# Fitting a helical minibinder to a DUF7344 protein

The starting design was a 72-residue minibinder that rested three of its helices against a largely helical face of its target, a DUF7344 domain-containing protein from Haladaptatus. All structures and binding outcomes here came from a prediction model, and none was measured.

Target sequence: MTNSPNVSDDTTAQLDQIFDILAHNHRRHALSYLIARDDGVASITELLECVGESAPDGVTGDTDSESTKNLQLSLTHIHLPKMDAAGIIDYDTRSETAHYHETRRLEQYLALAEKIGVQG

Starting binder: DDDSDLYDFLKSIDEIAIEFLLNQGDDLDEFIKYFEKHNFKYSEISKQFISFLKKNPDDDEIFDLLKSIVKD

Structure prediction before any mutation:
């Protein structure tokens, strides 16, 4: 199994990785933002704002710094590294940016989830 | 927070769509029947999917998306 786009007998395992990546609303929202970018690049600050807006109740309502800190920690320590390990993005911790690598299969299944209105 | 139902749903779509479209299925009503018969897990996401399809019988976007998934 590799995170590279090399296709072989590992297609089923790559699809399972894609489904696993899509199985979290924060990861879906971050990827939707990155896919919509002309260059596929976003800063961690931009991703944090995007993900916080998709839950506008009070998660990132700026009156609860602990909730915002928890979102930032999960994004930078769990979600972005997971997407990087799967080869879906390059997460550069030094420049604090993420660069999406076009993954046709991921975009197809993400569009399906968005079309039917899946909410996290 | 984990969408384990979404994971299962996407996996079911991948399996069910392949089977249906290999039989040259091009009829949305036939797809809905096929999906309901072969989808053994009753999740809210599966219910939303079927509801969407039944409410939008002239919407070809879902079929086009499924066909693109199978052809890749």
């Amino acid at each position: 199994m590799t995170n590279s786009p090399n296709v072989s007998d590992d297609t089923t395992a790559q699809l399972d990785q894609i489904f696993d990546i899509l199985a979290h609303n924060h990861r879906r929202h971050a990827l939707s933002y990155l896919i919509a970018r002309d260059d596929g690049v976003a800063s961690i600050t931009e991703l944090l704002e995007c993900v916080g807006e998709s839950a506008p109740d009070g998660v990132t309502g700026d009156t609860d710094s602990e909730s915002t800190k928890n979102l930032q920690l999960s994004l930078t320590h769990i979600h972005l590294p997971k997407m990087d390990a799967a080869g879906i993005i390059d997460y550069d911790t030094r420049s604090e940016t993420a660069h999406y690598h076009e993954t046709r299969r991921l975009e197809q299944y993400l569009a399906l989830a968005e079309k039917i209105g899946v909410q996290g | 927070d984990d969408d384990s139902d979404l994971y299962d749903f996407l996996k079911s779509i991948d399996e069910i769509a392949i089977e249906f479209l290999l039989n040259q299925g091009d009829d949305l009503d036939e797809f809905i029947k096929y999906f309901e018969k072969h989808n053994f897990k009753y999740s809210e996401i599966s219910k939303q999917f079927i509801s969407f399809l039944k409410k939008n019988p002239d919407d070809d976007e879902i079929f086009d998306l499924l066909k693109s998934i199978v052809k890749d």

Binder helix 1 lay across the target's Phe19, Leu22 and Tyr109, with Leu10 touching all three. Helix 3 met the target's Lys115 and Ile116, while helix 4 ran along the target from Arg105 to Lys115.

Each round made several changes to the parent, meaning the best design so far. Target residues are labelled as such, and all others belong to the binder.

## Along helices 1, 3 and 4

Round 1 tried Tyr7→Met/Glu61→Asp/Leu65→Asn. Tyr7 had rested on target Phe19 and Asp20, Glu61 had paired with target Lys115, and Leu65 had covered target Gln108, Ala111 and Leu112. The variant was predicted to bind far more weakly and could not be placed reliably. Putting a polar asparagine against alanine and leucine was one plausible cost.

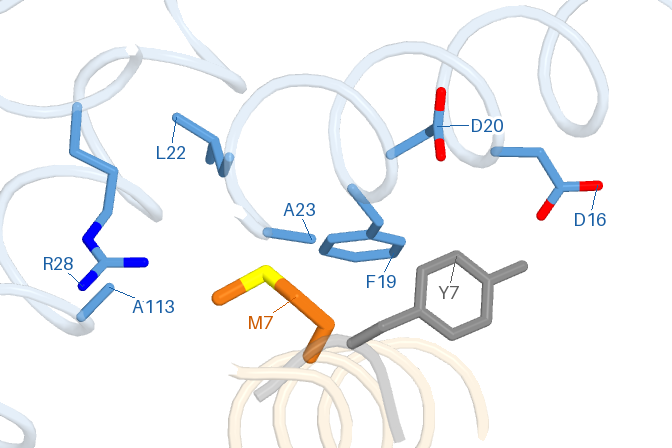
Tyr7→Met near target Phe19 and Asp20, with the old side chain gray, the new one orange and target residues blue. In every panel, a dashed line is a polar contact in that particular model; some don't hold up in repeat predictions, and the text doesn't count them.

In round 2, Phe9→Lys/Glu61→Trp/Ser68→Gln replaced a ring touching target Ile116, the salt bridge to target Lys115 and a hydrogen-bond partner of target Gln108. This came out far behind in the prediction, with no dependable binding position. Lysine may have been a poor match for the nonpolar surface that Phe9 had covered.

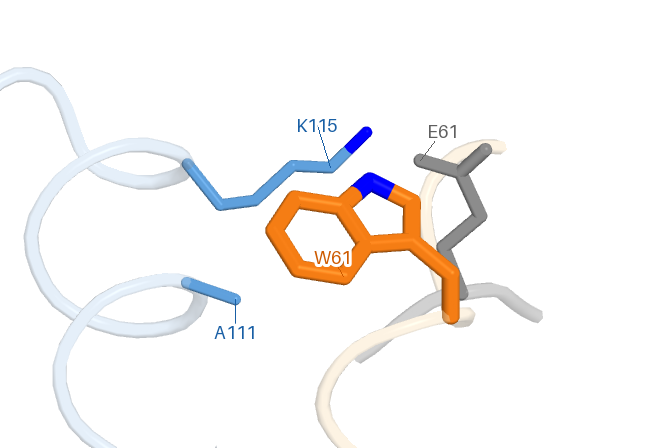
Glu61→Trp laid onto the parent's pose, beside target Ala111 and Lys115.

Round 3 brought Leu10→Thr/Lys11→Asn/Ile62→Trp. Leu10 and Lys11 both touched target Phe19, Lys11 also paired with target Asp16, and Ile62 leaned on target Lys115. The modelled interaction got much weaker, and its geometry was uncertain. Threonine, smaller and more polar than leucine, could have left the hydrophobic patch underfilled.

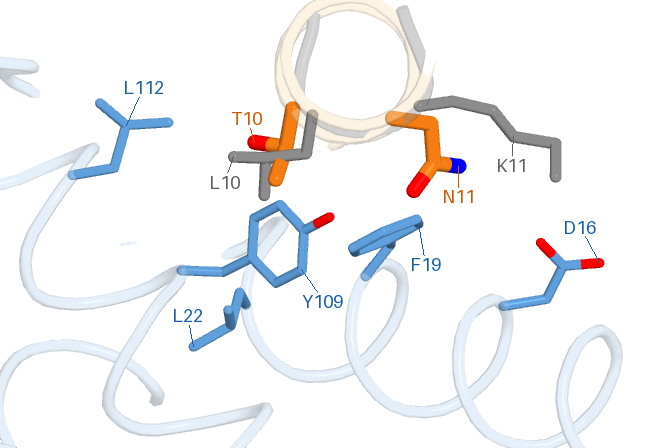
Leu10→Thr/Lys11→Asn overlaid on the parent's pose, with target Asp16, Phe19, Leu22 and Tyr109.

Round 4 combined Lys11→Asn/Ile45→Lys/Phe52→Trp. Besides the partner of target Asp16, this replaced an isoleucine grazing target Ile116 and Val118 and a ring lying on target Lys115. The result was inferior by the score. Asn11 still touched target Phe19, Trp52 stayed on target Lys115, and Lys45 only brushed target Ile116. The Lys11 salt bridge disappeared, as did one between Asp72 and target Arg105, which may account for the decline.

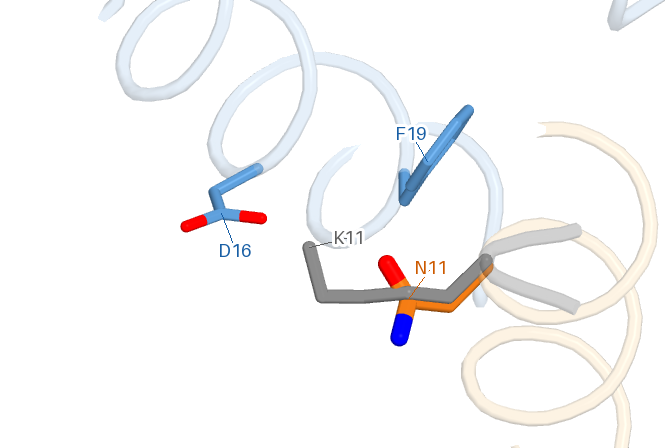
Lys11→Asn beside target Asp16 and Phe19.

Round 5 introduced Leu10→Phe/Glu15→Leu/His38→Tyr. Only Leu10 had made consistent contact, with target Phe19, Leu22 and Tyr109. The variant was predicted to bind more tightly and became the parent. Phe10 kept those neighbors and also reached target Ala113, while Leu15 and Tyr38 stayed off the interface. Fuller packing by the ring seems the likeliest reason, although that change was not tested alone.

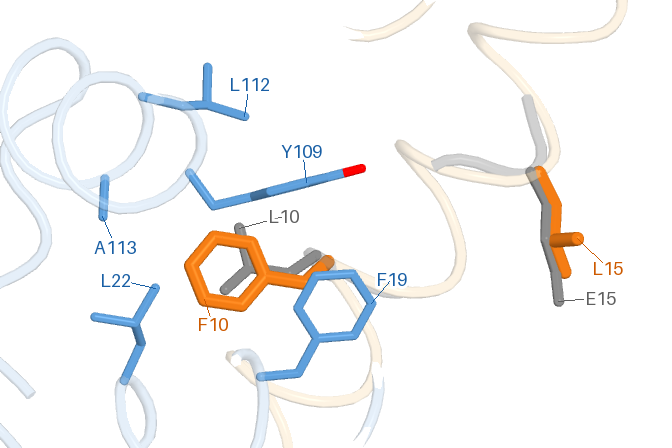
Leu10→Phe/Glu15→Leu, shown with target Phe19, Leu22, Tyr109 and Ala113.

## The start of helix 1 and the flanking contacts

Round 6 made Asp3→Ile/Leu6→Val/Asp59→Glu. Asp3 had shared a backbone hydrogen bond with target Ala23, Leu6 had touched target Arg28 and Val118, and Asp59 had paired with target Lys115. The set was predicted to impair binding severely, leaving no trustworthy arrangement to inspect. Isoleucine and valine branch close to the backbone and may have fitted the start of the helix poorly.

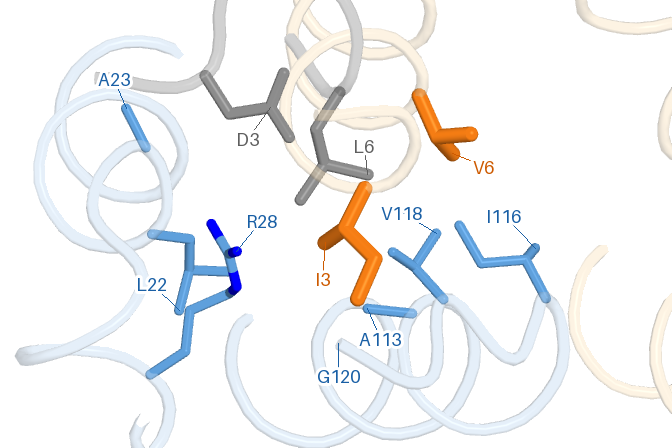
Asp3→Ile/Leu6→Val near target Ala23, Arg28 and Val118.

Leu6→Phe/Phe9→Tyr/Phe52→Ile followed in round 7, altering the same leucine, the ring on target Leu112 and Ile116, and the ring on target Lys115. It was far inferior by the score, and its placement was unresolved. The new residues were still largely hydrophobic, which suggests that shape or the added hydroxyl mattered.

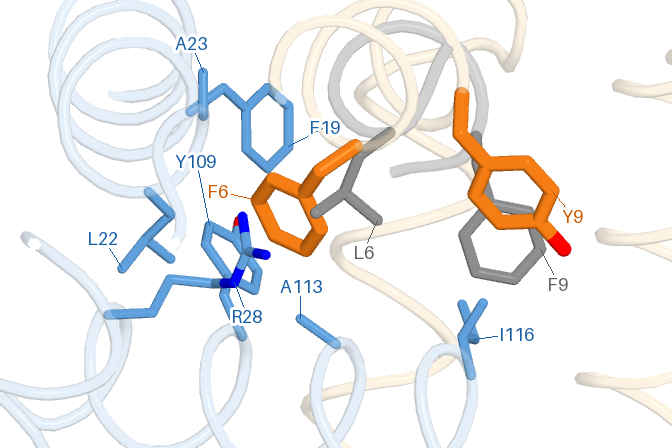
Leu6→Phe/Phe9→Tyr with target Ala23, Arg28 and Ile116.

Round 8 tested Asp1→Asn/Phe9→Tyr/Ser68→Thr. Asp1 had touched target His24, Phe9 had covered target Leu112 and Ile116, and Ser68 had bonded to target Gln108. Predicted binding weakened sharply, with no reliable complex. Tyr9 was shared with the previous round, so its hydroxyl may have been costly among nonpolar neighbors.

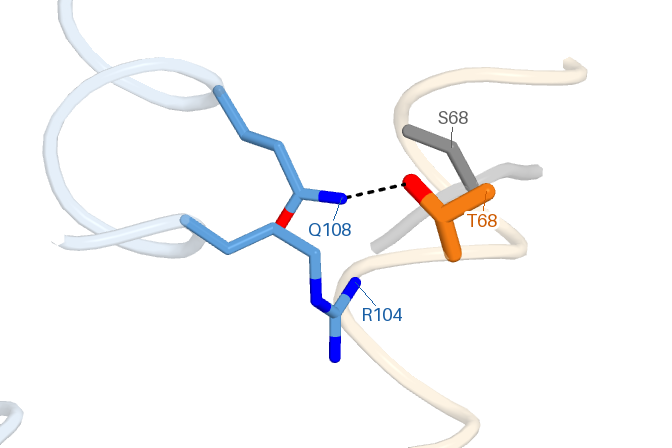
Ser68→Thr beside target Arg104 and Gln108.

Round 9 applied Tyr7→Lys/Asp14→Tyr/Ser68→Gly/Ile69→Leu. Tyr7 and Asp14 had both touched target Phe19, while Ser68 and Ile69 had both met target Gln108. The design came out ahead in the prediction, and all four changes were carried forward. Lys7 lay along target Phe19 and Ala23 and formed a salt bridge with target Asp20, and Tyr14 reached target Leu15. Gly68 kept a backbone hydrogen bond to target Gln108, and Leu69 sat on target Gln108 and Tyr109. Lysine plausibly suited its site by offering both a nonpolar stem and a charged tip, but the credit cannot be divided.

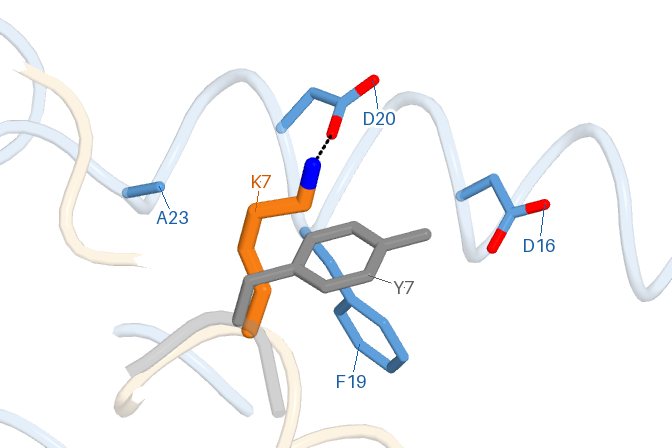
Tyr7→Lys among target Asp16, Phe19, Asp20 and Ala23.

## Toward the target's C-terminal end

Round 10 examined Phe52→Trp/Glu61→Asp/Leu69→Trp. Phe52 had rested on target Lys115 and Ile116, Glu61 had paired with that lysine, and Leu69 had covered target Gln108 and Tyr109. The modelled interaction became far weaker. Trp52 and Asp61 kept their partners, but Trp69 traded target Gln108 for target Leu112, and Lys71 lost a backbone hydrogen bond to target Arg104. Extra bulk may have displaced the end of helix 4, though the contacts hardly explain so large a drop.

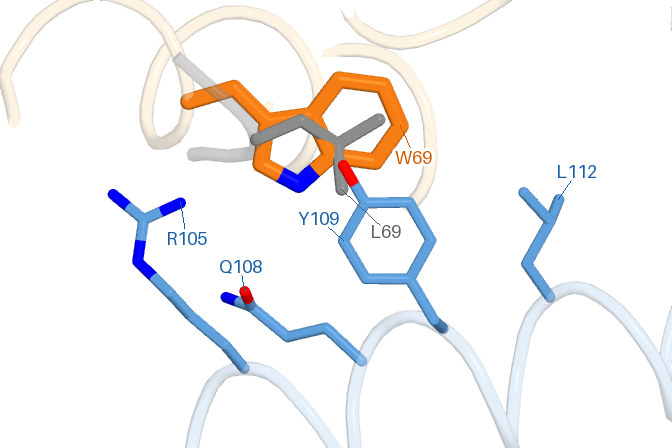
Leu69→Trp near target Gln108, Tyr109 and Leu112, with the parent laid onto the new pose.

In round 11 the changes were Phe9→His/Asp59→Glu/Glu61→Thr. Phe9 sat on target Leu112 and Ile116, Asp59 now had no regular partner, and Glu61 paired with target Lys115. The variant fell far behind in the prediction and found no convincing position. A more polar ring and the removal of the Glu61 charge could each have contributed.

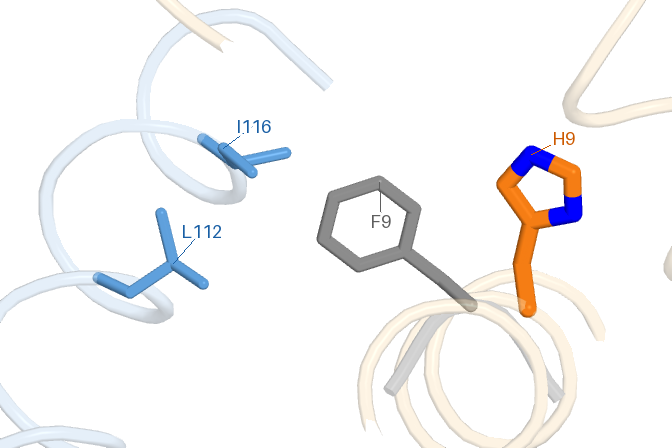
Phe9→His beside target Leu112 and Ile116.

Round 12 tried Asp3→Glu/Ile45→Phe/Gln48→Met. Asp3 had its backbone bond to target Ala23, whereas Ile45 and Gln48 only skimmed the area around target Ile116. This design was superior by the score and took over as parent. Phe45 pressed on target Val118, Met48 spanned target Ile116, Gly117 and Val118, and Glu3 lay against target Ala23 and His24. The new nonpolar packing probably helped outweigh the loss of a salt bridge between Asp2 and target Arg27.

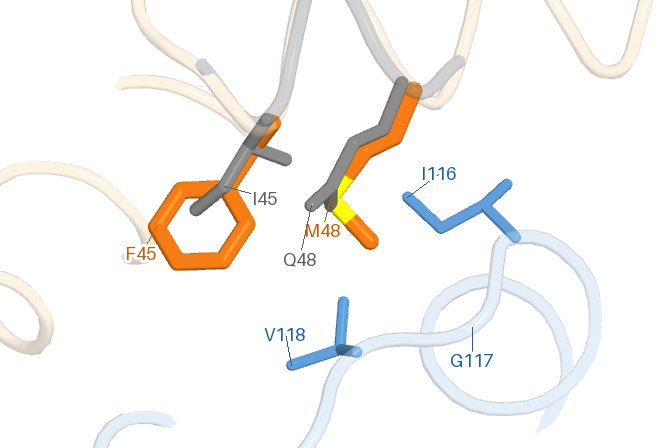
Ile45→Phe/Gln48→Met with target Ile116, Gly117 and Val118.

## The middle of helix 1 and the binder's tail

Round 13 brought Phe9→Tyr/Phe10→His/Gly68→Arg. Phe9 had touched target Ile116, Phe10 had occupied the patch around target Phe19, and Gly68 had made a backbone hydrogen bond to target Arg104. Binding was predicted to be much weaker, and no placement was credible. Making both neighboring rings more polar was a likely cause, though the large arginine could also have interfered.

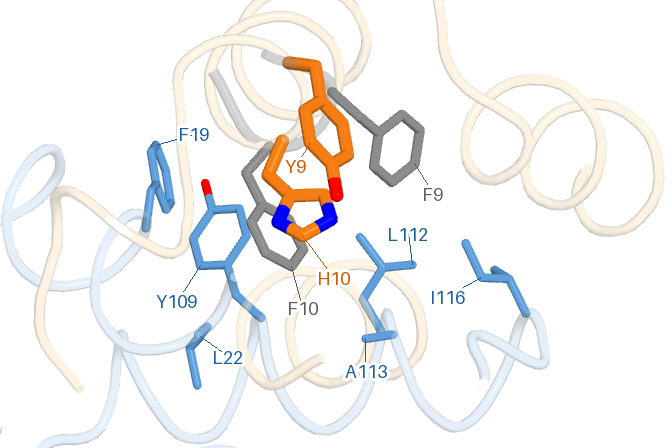
Phe9→Tyr/Phe10→His laid onto the parent's pose, with target Phe19, Tyr109 and Ile116.

Round 14 combined Leu6→Ile/Ile13→Val/Lys71→Met/Asp72→Val. Leu6 had touched target Ala23 and Val118, Ile13 had touched target Leu112, and both tail residues had backbone bonds to target Arg104. The prediction was about level, so the parent stayed. Ile6 and Val13 preserved the packing while the tail lost its hydrogen bonds, suggesting that those bonds contributed little.

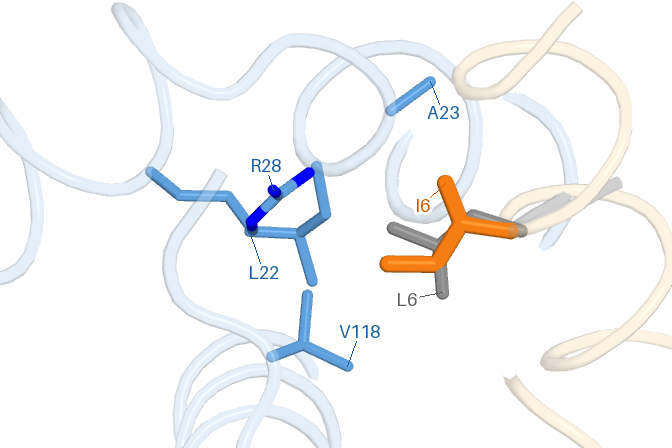
Leu6→Ile near target Leu22, Ala23, Arg28 and Val118.

Ser43→Asn/Pro57→Lys/Asp72→Asn made up round 15. Of these loop residues, only Asp72 had a steady partner, target Arg104. Predicted binding was essentially unchanged, and the changes were not kept. Asn72 hydrogen-bonded to target Arg105 instead and the other two stayed clear of the interface, consistent with tolerant positions.

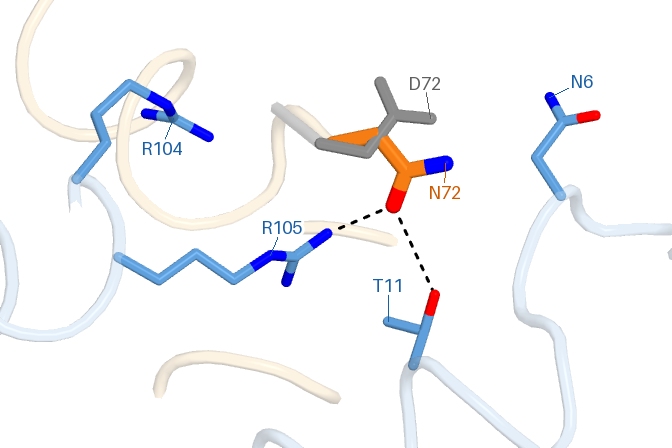
Asp72→Asn near target Arg104 and Arg105.

Round 16 tested Phe10→Leu/Tyr14→Thr/Asp72→Glu. Phe10 had contacted target Phe19, Leu22, Tyr109 and Ala113, with Tyr14 on target Leu15 and Asp72 at target Arg104. The combination was predicted to impair binding greatly. Leu10 retained only target Phe19. Thr14 hydrogen-bonded to target Tyr109 and Glu72 paired with target Arg105, but new polar contacts apparently could not replace the lost packing.

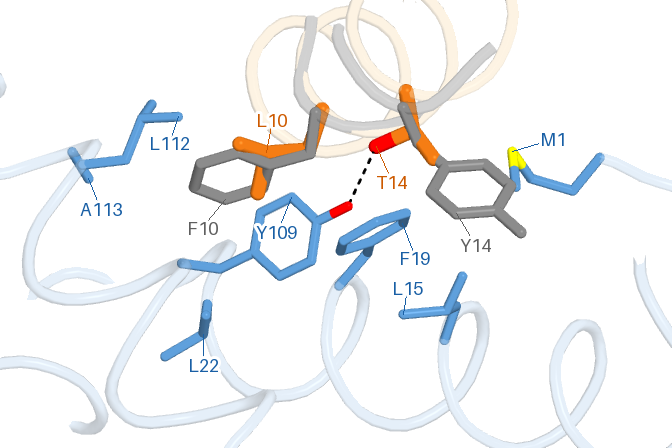
Phe10→Leu/Tyr14→Thr with target Leu15, Phe19, Leu22 and Tyr109.

In round 17, Lys7→Arg/Phe10→Trp/Asp72→Glu altered the partner of target Asp20, along with the same central ring and tail residue. The modelled interaction got weaker. Arg7 kept the salt bridge, while Glu72 made only glancing contact. Trp10 touched target Ala23 in place of target Ala113, and Ile13 came away from target Leu112, so the larger ring may have disturbed the fit.

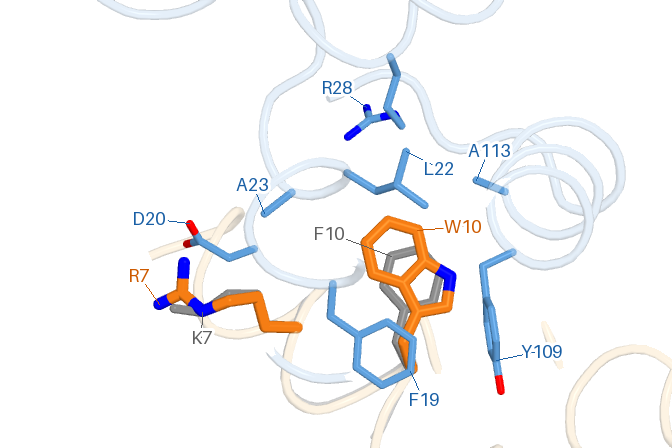
Lys7→Arg/Phe10→Trp near target Phe19, Asp20, Ala23 and Tyr109.

Round 18 introduced Lys11→Ile/Phe49→Leu/Lys71→Tyr. Lys11 had leaned on target Phe19, Phe49 had bridged target Leu112 and Ile116, and Lys71 had backbone bonds to target Arg104 and Arg105. The variant came out behind in the prediction. Ile11 held its contact and Tyr71 met target Asn3, Ser4 and Pro5. Leu49 no longer reached target Leu112, which may have been the main cost.

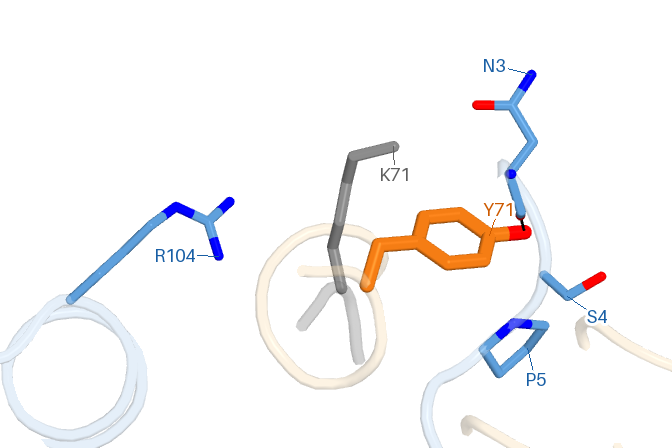
Lys71→Tyr with target Asn3, Ser4, Pro5 and Arg104.

Round 19 made Phe10→Leu/Met48→Ile/Val70→Lys. Phe10 had filled the central patch, Met48 had stretched from target Ile116 to Val118, and Val70 had grazed target Arg105. The design was far inferior by the score. Leu10 again touched only target Phe19, Ile48 scarcely reached target Ile116, and Lys70 had no lasting contact. Thinner packing at both hydrophobic sites was the probable reason.

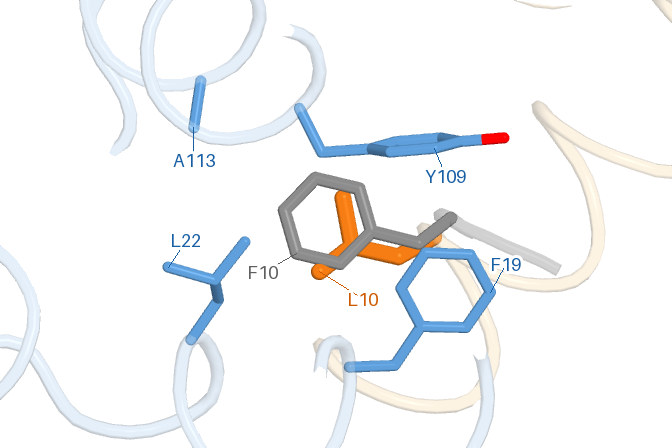
Phe10→Leu among target Phe19, Leu22, Tyr109 and Ala113.

## The whole interface

The best design came from round 12 and also carried the changes of rounds 5 and 9. It was predicted to bind far more tightly than the start, with a confidently modelled interface.

Final binder: DDESDLKDFFKSIYLIAIEFLLNQGDDLDEFIKYFEKYNFKYSEFSKMFISFLKKNPDDDEIFDLLKGLVKD

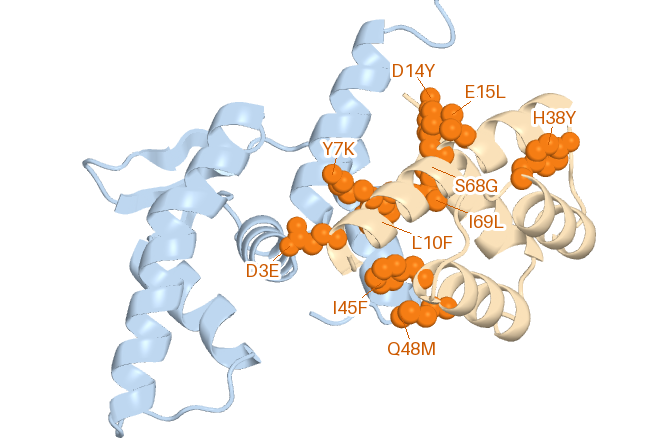
The final complex, with the target pale blue, the binder pale orange and side chains that differ from the start as orange spheres.

Because changes came in groups, preferences at single positions remain inferences. Above all, the predictions favored well-fitted hydrophobic packing. Phenylalanine at binder position 10 covered target Phe19, Leu22, Tyr109 and Ala113, and designs carrying it fared better than those with leucine, histidine or tryptophan. Phenylalanines at 9, 49 and 52 gathered around target Ile116, and Phe45 and the long, flexible Met48 extended that surface to target Val118.

Around this core, the predictions favored a lysine at 7 facing target Asp20, a tyrosine at 14 on target Leu15, and medium-sized aliphatic side chains at 6, 13 and 69. The tail tolerated some variation. They disfavored more polar side chains at 9 or 10, shorter ones at 48 or 49, tryptophan at 52 or 69, and trading central packing for salt bridges at the rim.